Stepwise edits to a minibinder against an Armillaria protein

The target was the reverse transcriptase zinc-binding domain-containing protein from Armillaria, possibly a single domain of it.

Target sequence: MVKASMLRLAMKHIPGVIGLHPRKKTLARRSYLSVPTPAHRKALTRLLMSSHVLAVELLRWSERYRPYIPRVWRLCRFCRVAVEDEQHALLVCATAPGLACLRRDFLIDICRICPQLHSAWNGLGVEDRLACLLQLPAAEPRLAQFVHHVFEIFRSVPVYIPPLSICTAASGDDIM

Starting minibinder: NKRFKYDPYMLRRDIRRSREIFSEIGNEEGFKELIEMLKKGSTDDEVFEFLFKNIGDKEYAKLMVEMLS

Predicted structure:
């Protein structure tokens, strides 16, 4: 069935990390996000559905006033060096105002809620770290809150539009 | 009607994402029907049942309803 890239991470098996609950195709036992605050729940839903404010999603459509921008040029609006994808915004970017502190506080809380993650964390690459976070039901409300505040930081500044002379239609990473 | 109270920028993105999903399953008529359901203000339960029947994945259908609500 059709799946957003973040849902693929939520389903990913990560060996050696206990207490993960990968999402499943059929959901008789697990149904909806356990997030009481509507704004936080909506933000996590948008992350999972790849319908959010980050450049990888905003800039993959051609618009009347600008052409399609290849994925490699959808750069972070703050650091201008890395692709502004979900991993960058949530786990890597140190340039966005207040983001490093927000992330530090979030990760402290995650280690408190899910202590089993602490021992494995340093050995995981960024993609697997994000996949783990998407598979911790006990942390789901805290993750949703964090995602909400990260999206608010990014929404506060216009997405970076690269010079149109460097854009090409040859990139195939964004299939319609 | 909840569609018209929605942030227009995000509504456009949510509609485009929904169109992609229905295109990937080869059901353009399903996408058109979804849009009509949203315009007439169908309940979240009605939209969920429609999406579940067309997509076949309960969690995915619930996430789509939340995205669109």
């Amino acid at each position: 069935m059709v799946k957003a890239s973040m849902l693929r991470l939520a389903m990913k098996h990560i060996p050696g990390v206990i207490g993960l609950h990968p999402r499943k195709k059929t959901l008789a036992r697990r149904s909806y996000l356990s997030v009481p605050t509507p704004a936080h729940r909506k933000a996590l839903t948008r992350l999972l559905m790849s319908s959010h404010v980050l450049a990888v999603e905003l800039l993959r459509w051609s618009e009347r006033y600008r052409p399609y921008i290849p994925r490699v040029w959808r750069l972070c609006r703050f650091c201008r060096v890395a692709v502004e994808d979900e991993q960058h915004a949530l786990l890597v970017c140190a340039t966005a105002p207040g983001l490093a502190c927000l992330r530090r506080d979030f990760l402290i809380d995650i280690c408190r809620i899910c202590p089993q993650l602490h021992s494995a964390w340093n050995g995981l690459g960024v993609e697997d770290r994000l996949a783990c976070l998407l598979q911790l039901p006990a942390a789901e409300p805290r993750l949703a809150q964090f995602v909400h505040h990260v999206f608010e930081i990014f929404r506060s500044v216009p997405v970076y539009i690269p010079p149109l002379s460097i854009c090409t239609a040859a990139s195939g990473d964004d299939i319609m | 009607n909840k569609r018209f109270k929605y942030d227009p920028y995000m509504l456009r993105r949510d509609i485009r994402r929904s169109r992609e999903i229905f295109s990937e399953i080869g059901n353009e008529e399903g996408f058109k029907e979804l849009i009509e359901m949203l315009k007439k203000g169908s309940t979240d339960d009605e939209v969920f049942e429609f999406l579940f029947k067309n997509i076949g994945d309960k969690e995915y259908a619930k996430l789509m309803v939340e995205m669109l609500s």

Every structure and effect reported here was computed by prediction, and none was measured.

Step 1. What was modeled first was I to Y at position 21 with M to I at position 67, and the pair appeared to impair binding. In the starting design, binder I21 had grazed target M49, while binder M67 lay against target M49 and S51. The variant could not be placed confidently, so its contacts were unknown. A bulky ring or a shorter, branched side chain may have fitted this patch poorly. The starting design remained the current lead.

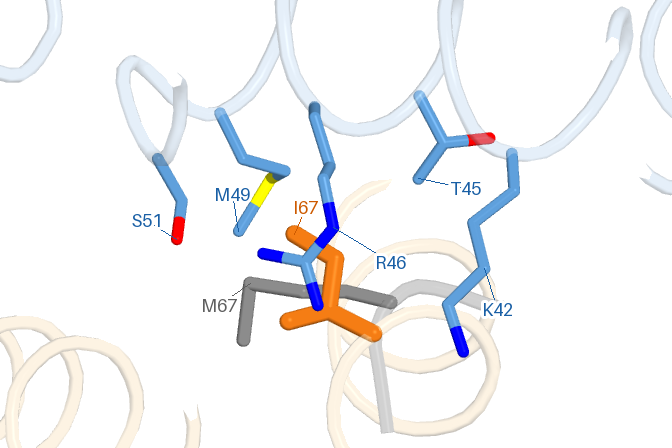
M to I at position 67 near target M49 and S51, with the old side chain gray, the new one orange and target residues blue. The close-ups each come from a single predicted structure, whose polar contacts are dashed; the text follows the consensus of the predictions, so the two can differ.

Step 2. In silico, D to Q at position 57 lowered affinity for the target. Binder D57, in a loop, had rested against target K25, and the variant had no reliable pose. Removing a negative charge beside a lysine may have been costly, although no salt bridge had been seen there. The edit was dropped.

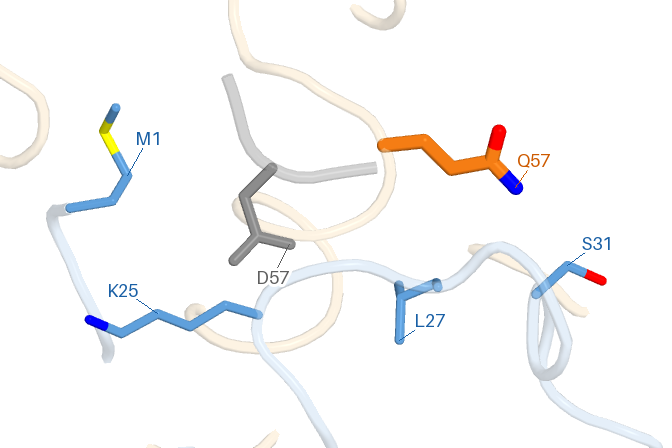
D to Q at position 57, overlaid on the earlier pose, near target K25 and L27.

Step 3. The outcome of E to K at position 24 was a predicted loss in engagement of the target. Binder E24, in helix 1, had only brushed target V2, and the variant's placement was uncertain. So slight a contact did not explain the result. The current lead kept its glutamate.

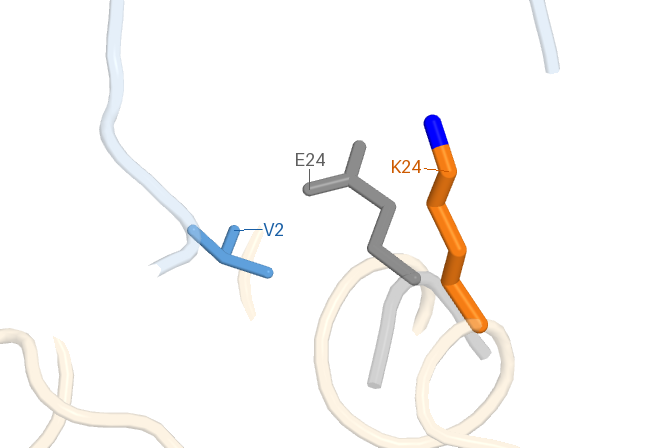
E to K at position 24, overlaid on the earlier pose, beside target V2.

Step 4. As a result of K to Y at position 58 and E to Q at position 66, predicted affinity fell. In helix 4, binder K58 had been marginal to target K25 and L27. Binder E66 had done more, packing against target R41 and T45, forming a salt bridge with R41 and making a backbone hydrogen bond to K42. No dependable pose emerged. Glutamine cannot supply the charge for that bridge, a plausible but unisolated cause, and neither edit was kept.

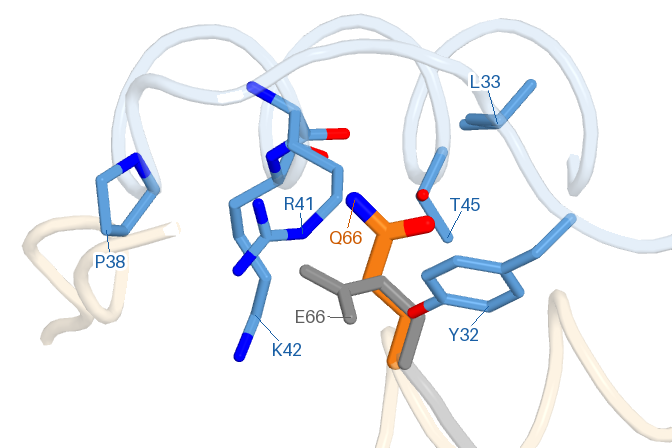
E to Q at position 66, overlaid on the earlier pose, near target R41, K42 and T45.

Step 5. Modeled next were R to E at position 13 and S to Y at position 69, which appeared to impair binding. Binder R13 had lain against target L58, hydrogen bonded to its backbone and paired with target E63, although it also sat near the like charge of target R66. Binder S69 had made a backbone hydrogen bond to target K42. The variant's binding mode was unresolved. Glutamate might have been repelled by target E63, but the terminal tyrosine could also have been responsible. Both edits were discarded.

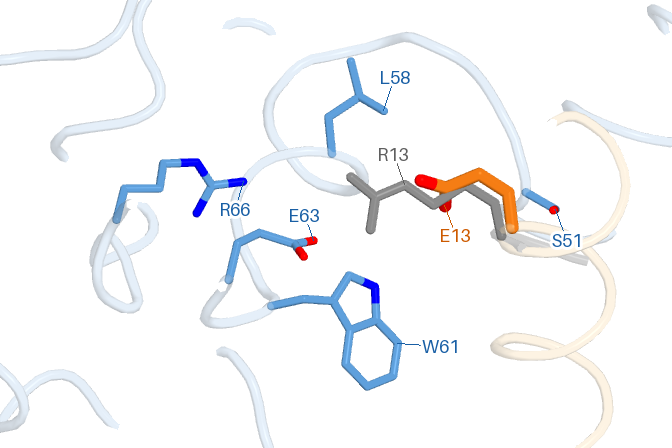
R to E at position 13, overlaid on the earlier pose, near target L58, E63 and R66.

Step 6. In silico, R to H at position 16 with K to R at position 62 reduced affinity. Binder R16 had packed against target W61 and formed a salt bridge with target E63, while binder K62 leaned on target Y32. The new side chains could not be located with confidence. Histidine, being shorter and mostly neutral, would probably sustain the bridge poorly, though its effect was not separable from the other edit. The current lead was unchanged.

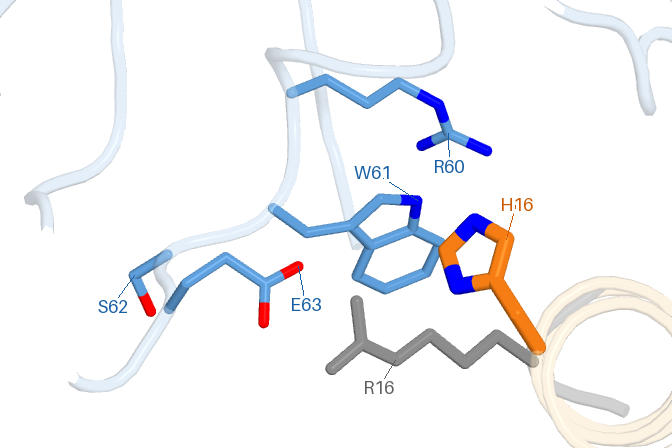
R to H at position 16, overlaid on the earlier pose, near target W61 and E63.

Step 7. The outcome of Y to L at position 9 and M to V at position 64 was a loss in predicted engagement. Binder Y9 had rested on target L58, and binder M64 had just reached target M49. The variant yielded no trustworthy complex. Both replacements were smaller and may have left hydrophobic surface less well covered. Neither was retained.

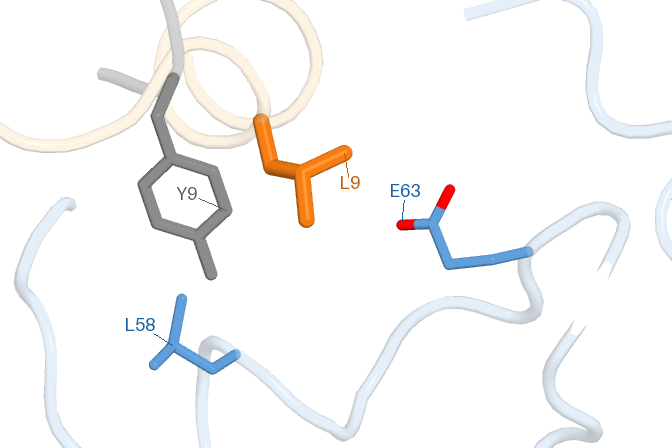
Y to L at position 9, near target L58 and E63.

Step 8. With E to N at position 20 and K to I at position 62, predicted affinity declined. Binder E20 had formed a salt bridge with target R60 and lain against target W61, while binder K62 contacted target Y32. The variant's pose was uncertain. Asparagine lacks the charge and reach of glutamate, which could account for the decline, but the isoleucine may have contributed. The pair was set aside.

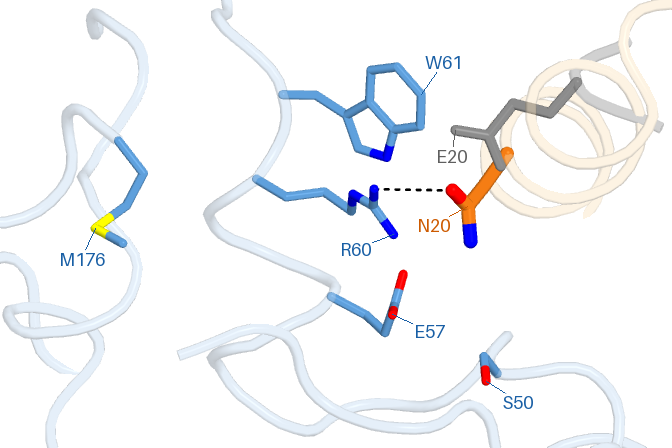
E to N at position 20, near target R60 and W61.

Step 9. What was modeled here was D to K at position 14, and it appeared to weaken binding. Binder D14, in helix 1, had made a salt bridge with target R46 and a hydrogen bond to target S51. No convincing pose was found for the lysine variant. Because the edit stood alone, it suggested that this site suited a short acidic side chain, whereas lysine would put a positive charge against the arginine. The aspartate stayed.

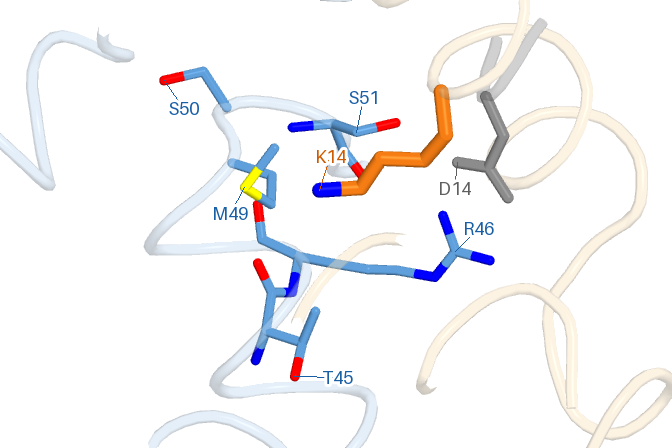
D to K at position 14, overlaid on the earlier pose, near target R46 and S51.

Step 10. In silico, R to Q at position 12 lowered affinity. Binder R12 had been paired with target E63 in a salt bridge, and the variant could not be positioned reliably. Glutamine can form hydrogen bonds but carries no charge, so a positive charge probably mattered here. The edit was not adopted.

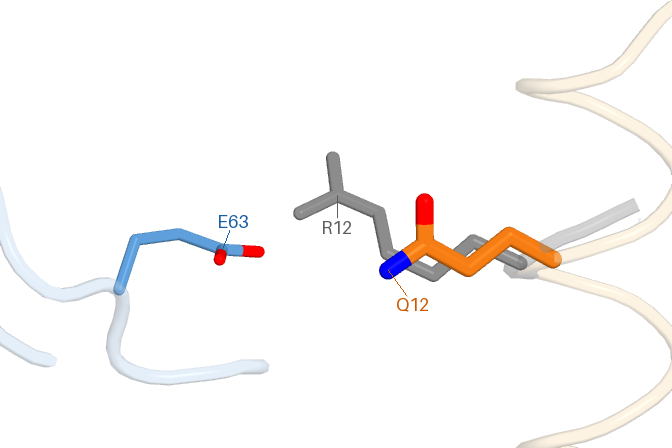
R to Q at position 12, overlaid on the earlier pose, beside target E63.

Step 11. The outcome of E to P at position 20 and E to G at position 66 was a predicted loss of engagement. These binder glutamates had formed salt bridges with target R60 and R41, respectively, and the variant had no well-defined placement. Besides removing both charges, the edits put proline and glycine into helices, which these residues tend to destabilize. Either effect could have been responsible, and the current lead stood.

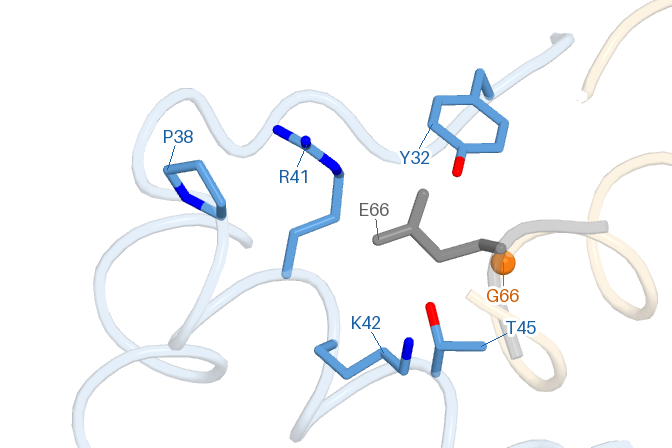
E to G at position 66, overlaid on the earlier pose, near target R41, K42 and T45.

Step 12. As a result of M to Y at position 10 and E to T at position 24, computed affinity decreased. Binder M10 had packed along target R46, while binder E24 lay at the fringe of target V2. The modeled complex was too uncertain to show new contacts. A rigid ring may have followed the arginine less well than flexible methionine, or threonine may have suited the helix poorly. Both edits were left behind.

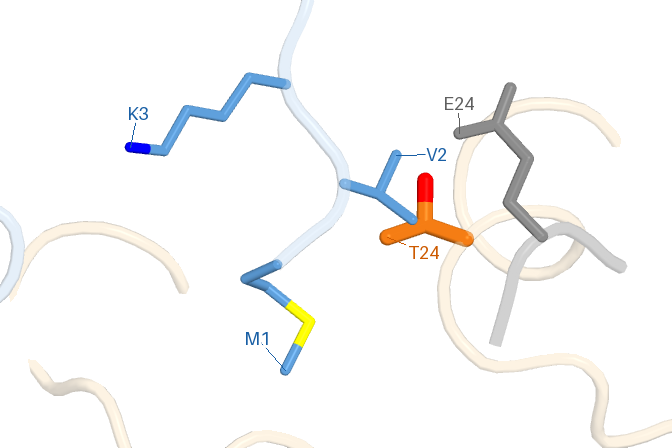
E to T at position 24, overlaid on the earlier pose, near target M1, V2 and K3.

Step 13. The edit modeled in this case was S to E at position 69, and it appeared to impair binding. Binder S69, the last residue, had made a backbone hydrogen bond to target K42. The variant gave no reliable pose. An acid might have been expected to suit this basic region, and the contacts did not explain the result. Serine was retained.

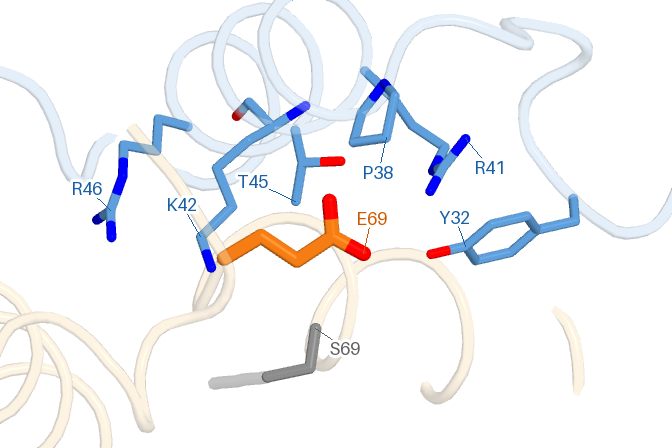
S to E at position 69, overlaid on the earlier pose, near target R41, K42 and R46.

Step 14. In silico, M to K at position 10 with K to Y at position 62 reduced affinity. Binder M10 and K62 had rested on target R46 and Y32, respectively, and the variant's orientation remained unsettled. Lysine at position 10 may have been repelled by the arginine. Binder K62 had been replaced only alongside other edits, so its own importance was unclear. The current lead was still the starting design.

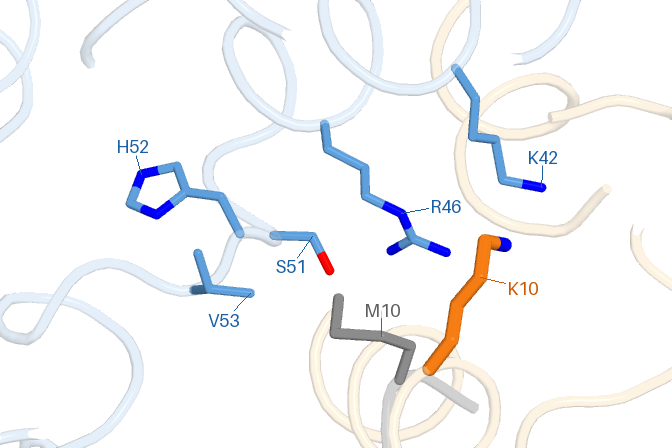
M to K at position 10, overlaid on the earlier pose, near target R46 and H52.

Step 15. The outcome of R to Y at position 13 was a large improvement in predicted engagement. Binder Y13 packed against target L58 and W61, giving up the arginine's hydrogen bond to the L58 backbone and its salt bridge with target E63. The ring probably suited this hydrophobic patch better, and it removed a positive charge from beside target R66. Elsewhere, binder D7 gained a salt bridge with target R155, binder Y9 moved from target L58 to V53 and R155, and binder Y60 lost contact with target V2. This variant became the current lead.

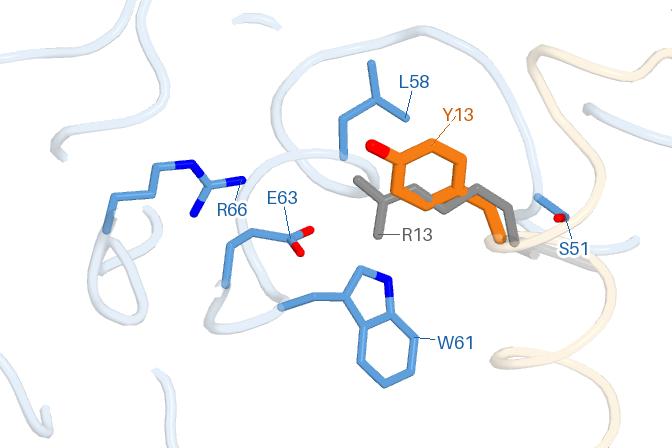
R to Y at position 13, near target L58, W61, E63 and R66.

Step 16. As a result of N to Q at position 1, predicted affinity was neither appreciably gained nor lost. Neither residue at the binder's N terminus touched the target steadily, consistent with the neutral result. Binder E66 picked up packing against target Y32, without evident benefit. The edit was not carried forward.

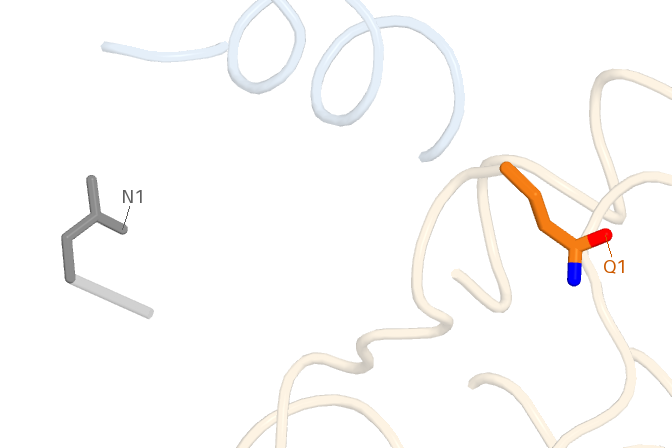
N to Q at position 1, with the old binder overlaid on the new pose and no target residue close enough to draw.

Step 17. What was modeled here was R to W at position 16, and it appeared to impair binding severely. Binder R16 had combined packing on target W61 with a salt bridge to target E63, and the variant could not be placed with confidence. Tryptophan offered bulk without charge. Together with the histidine variant, this suggested that a long, positive side chain mattered more here than a ring. The current lead kept R16.

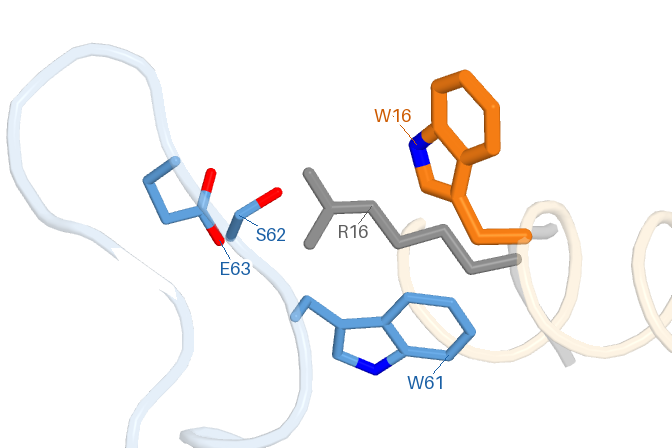
R to W at position 16, overlaid on the earlier pose, near target W61 and E63.

Step 18. In silico, R to K at position 12 with Y to I at position 60 raised affinity. Binder K12 preserved the salt bridge with target E63, supplying the charge that glutamine had lacked. Binder Y60 had packed against target M1, L7 and M49, whereas I60 contacted target V2. Binder I21 also settled against V2, and binder R17 and E24 gained hydrogen bonds to the backbone of target K3. The smaller isoleucine may have made room for the target's N terminus, but neither edit was tested alone. Both were kept.

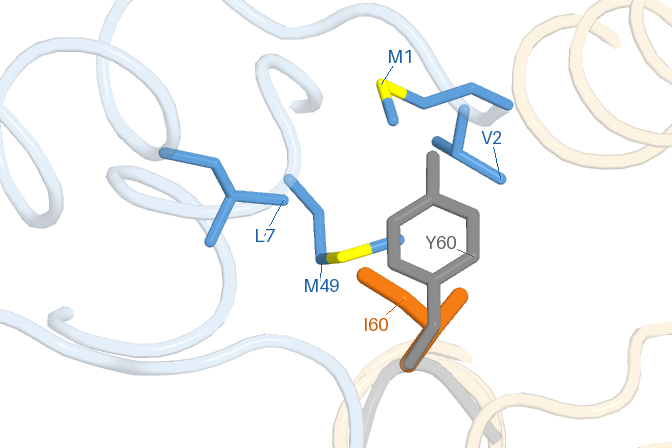
Y to I at position 60, near target M1, V2, L7 and M49.

The best design overall carried R to K at position 12, R to Y at position 13 and Y to I at position 60. It had a confidently modeled interface and was predicted to bind far better than the starting design.

Final sequence: NKRFKYDPYMLKYDIRRSREIFSEIGNEEGFKELIEMLKKGSTDDEVFEFLFKNIGDKEIAKLMVEMLS

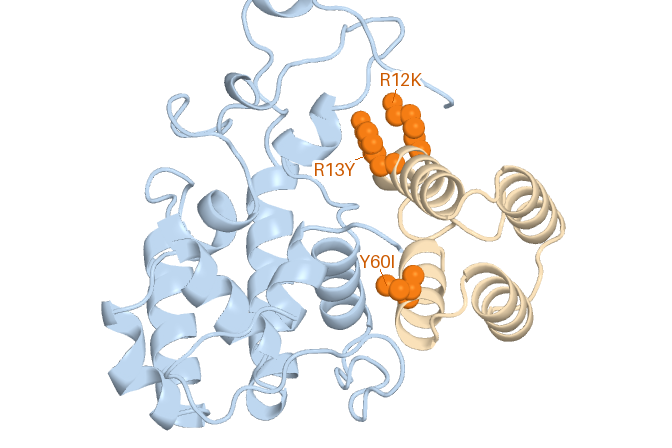
The whole final complex, with the target pale blue, the binder pale orange and side chains differing from the start as orange spheres.

The predictions favored a binder with an aromatic side chain at position 13, against target L58 and W61, which was the clearest single gain. They also favored positive side chains at binder positions 12 and 16, facing target E63, and an acid at position 14, facing target R46 and S51. Acids at binder positions 7, 20, 59 and 66 met target R155, R60, R23 and R41, respectively, although none was tested in isolation.

Hydrophobic packing completed the modeled interface. Binder I21 and I60 lay against target V2, binder M10 against target R46 and H52, and binder L63 and M67 around target M49. Binder R17 and E24 held the backbone of target K3.

The predictions argued against removing the charge at binder position 12, reversing it at 14 or 24, or placing tryptophan at 16. They also disfavored glutamine at 57 and glutamate at 69 and, less conclusively, proline or glycine in the contacting helices.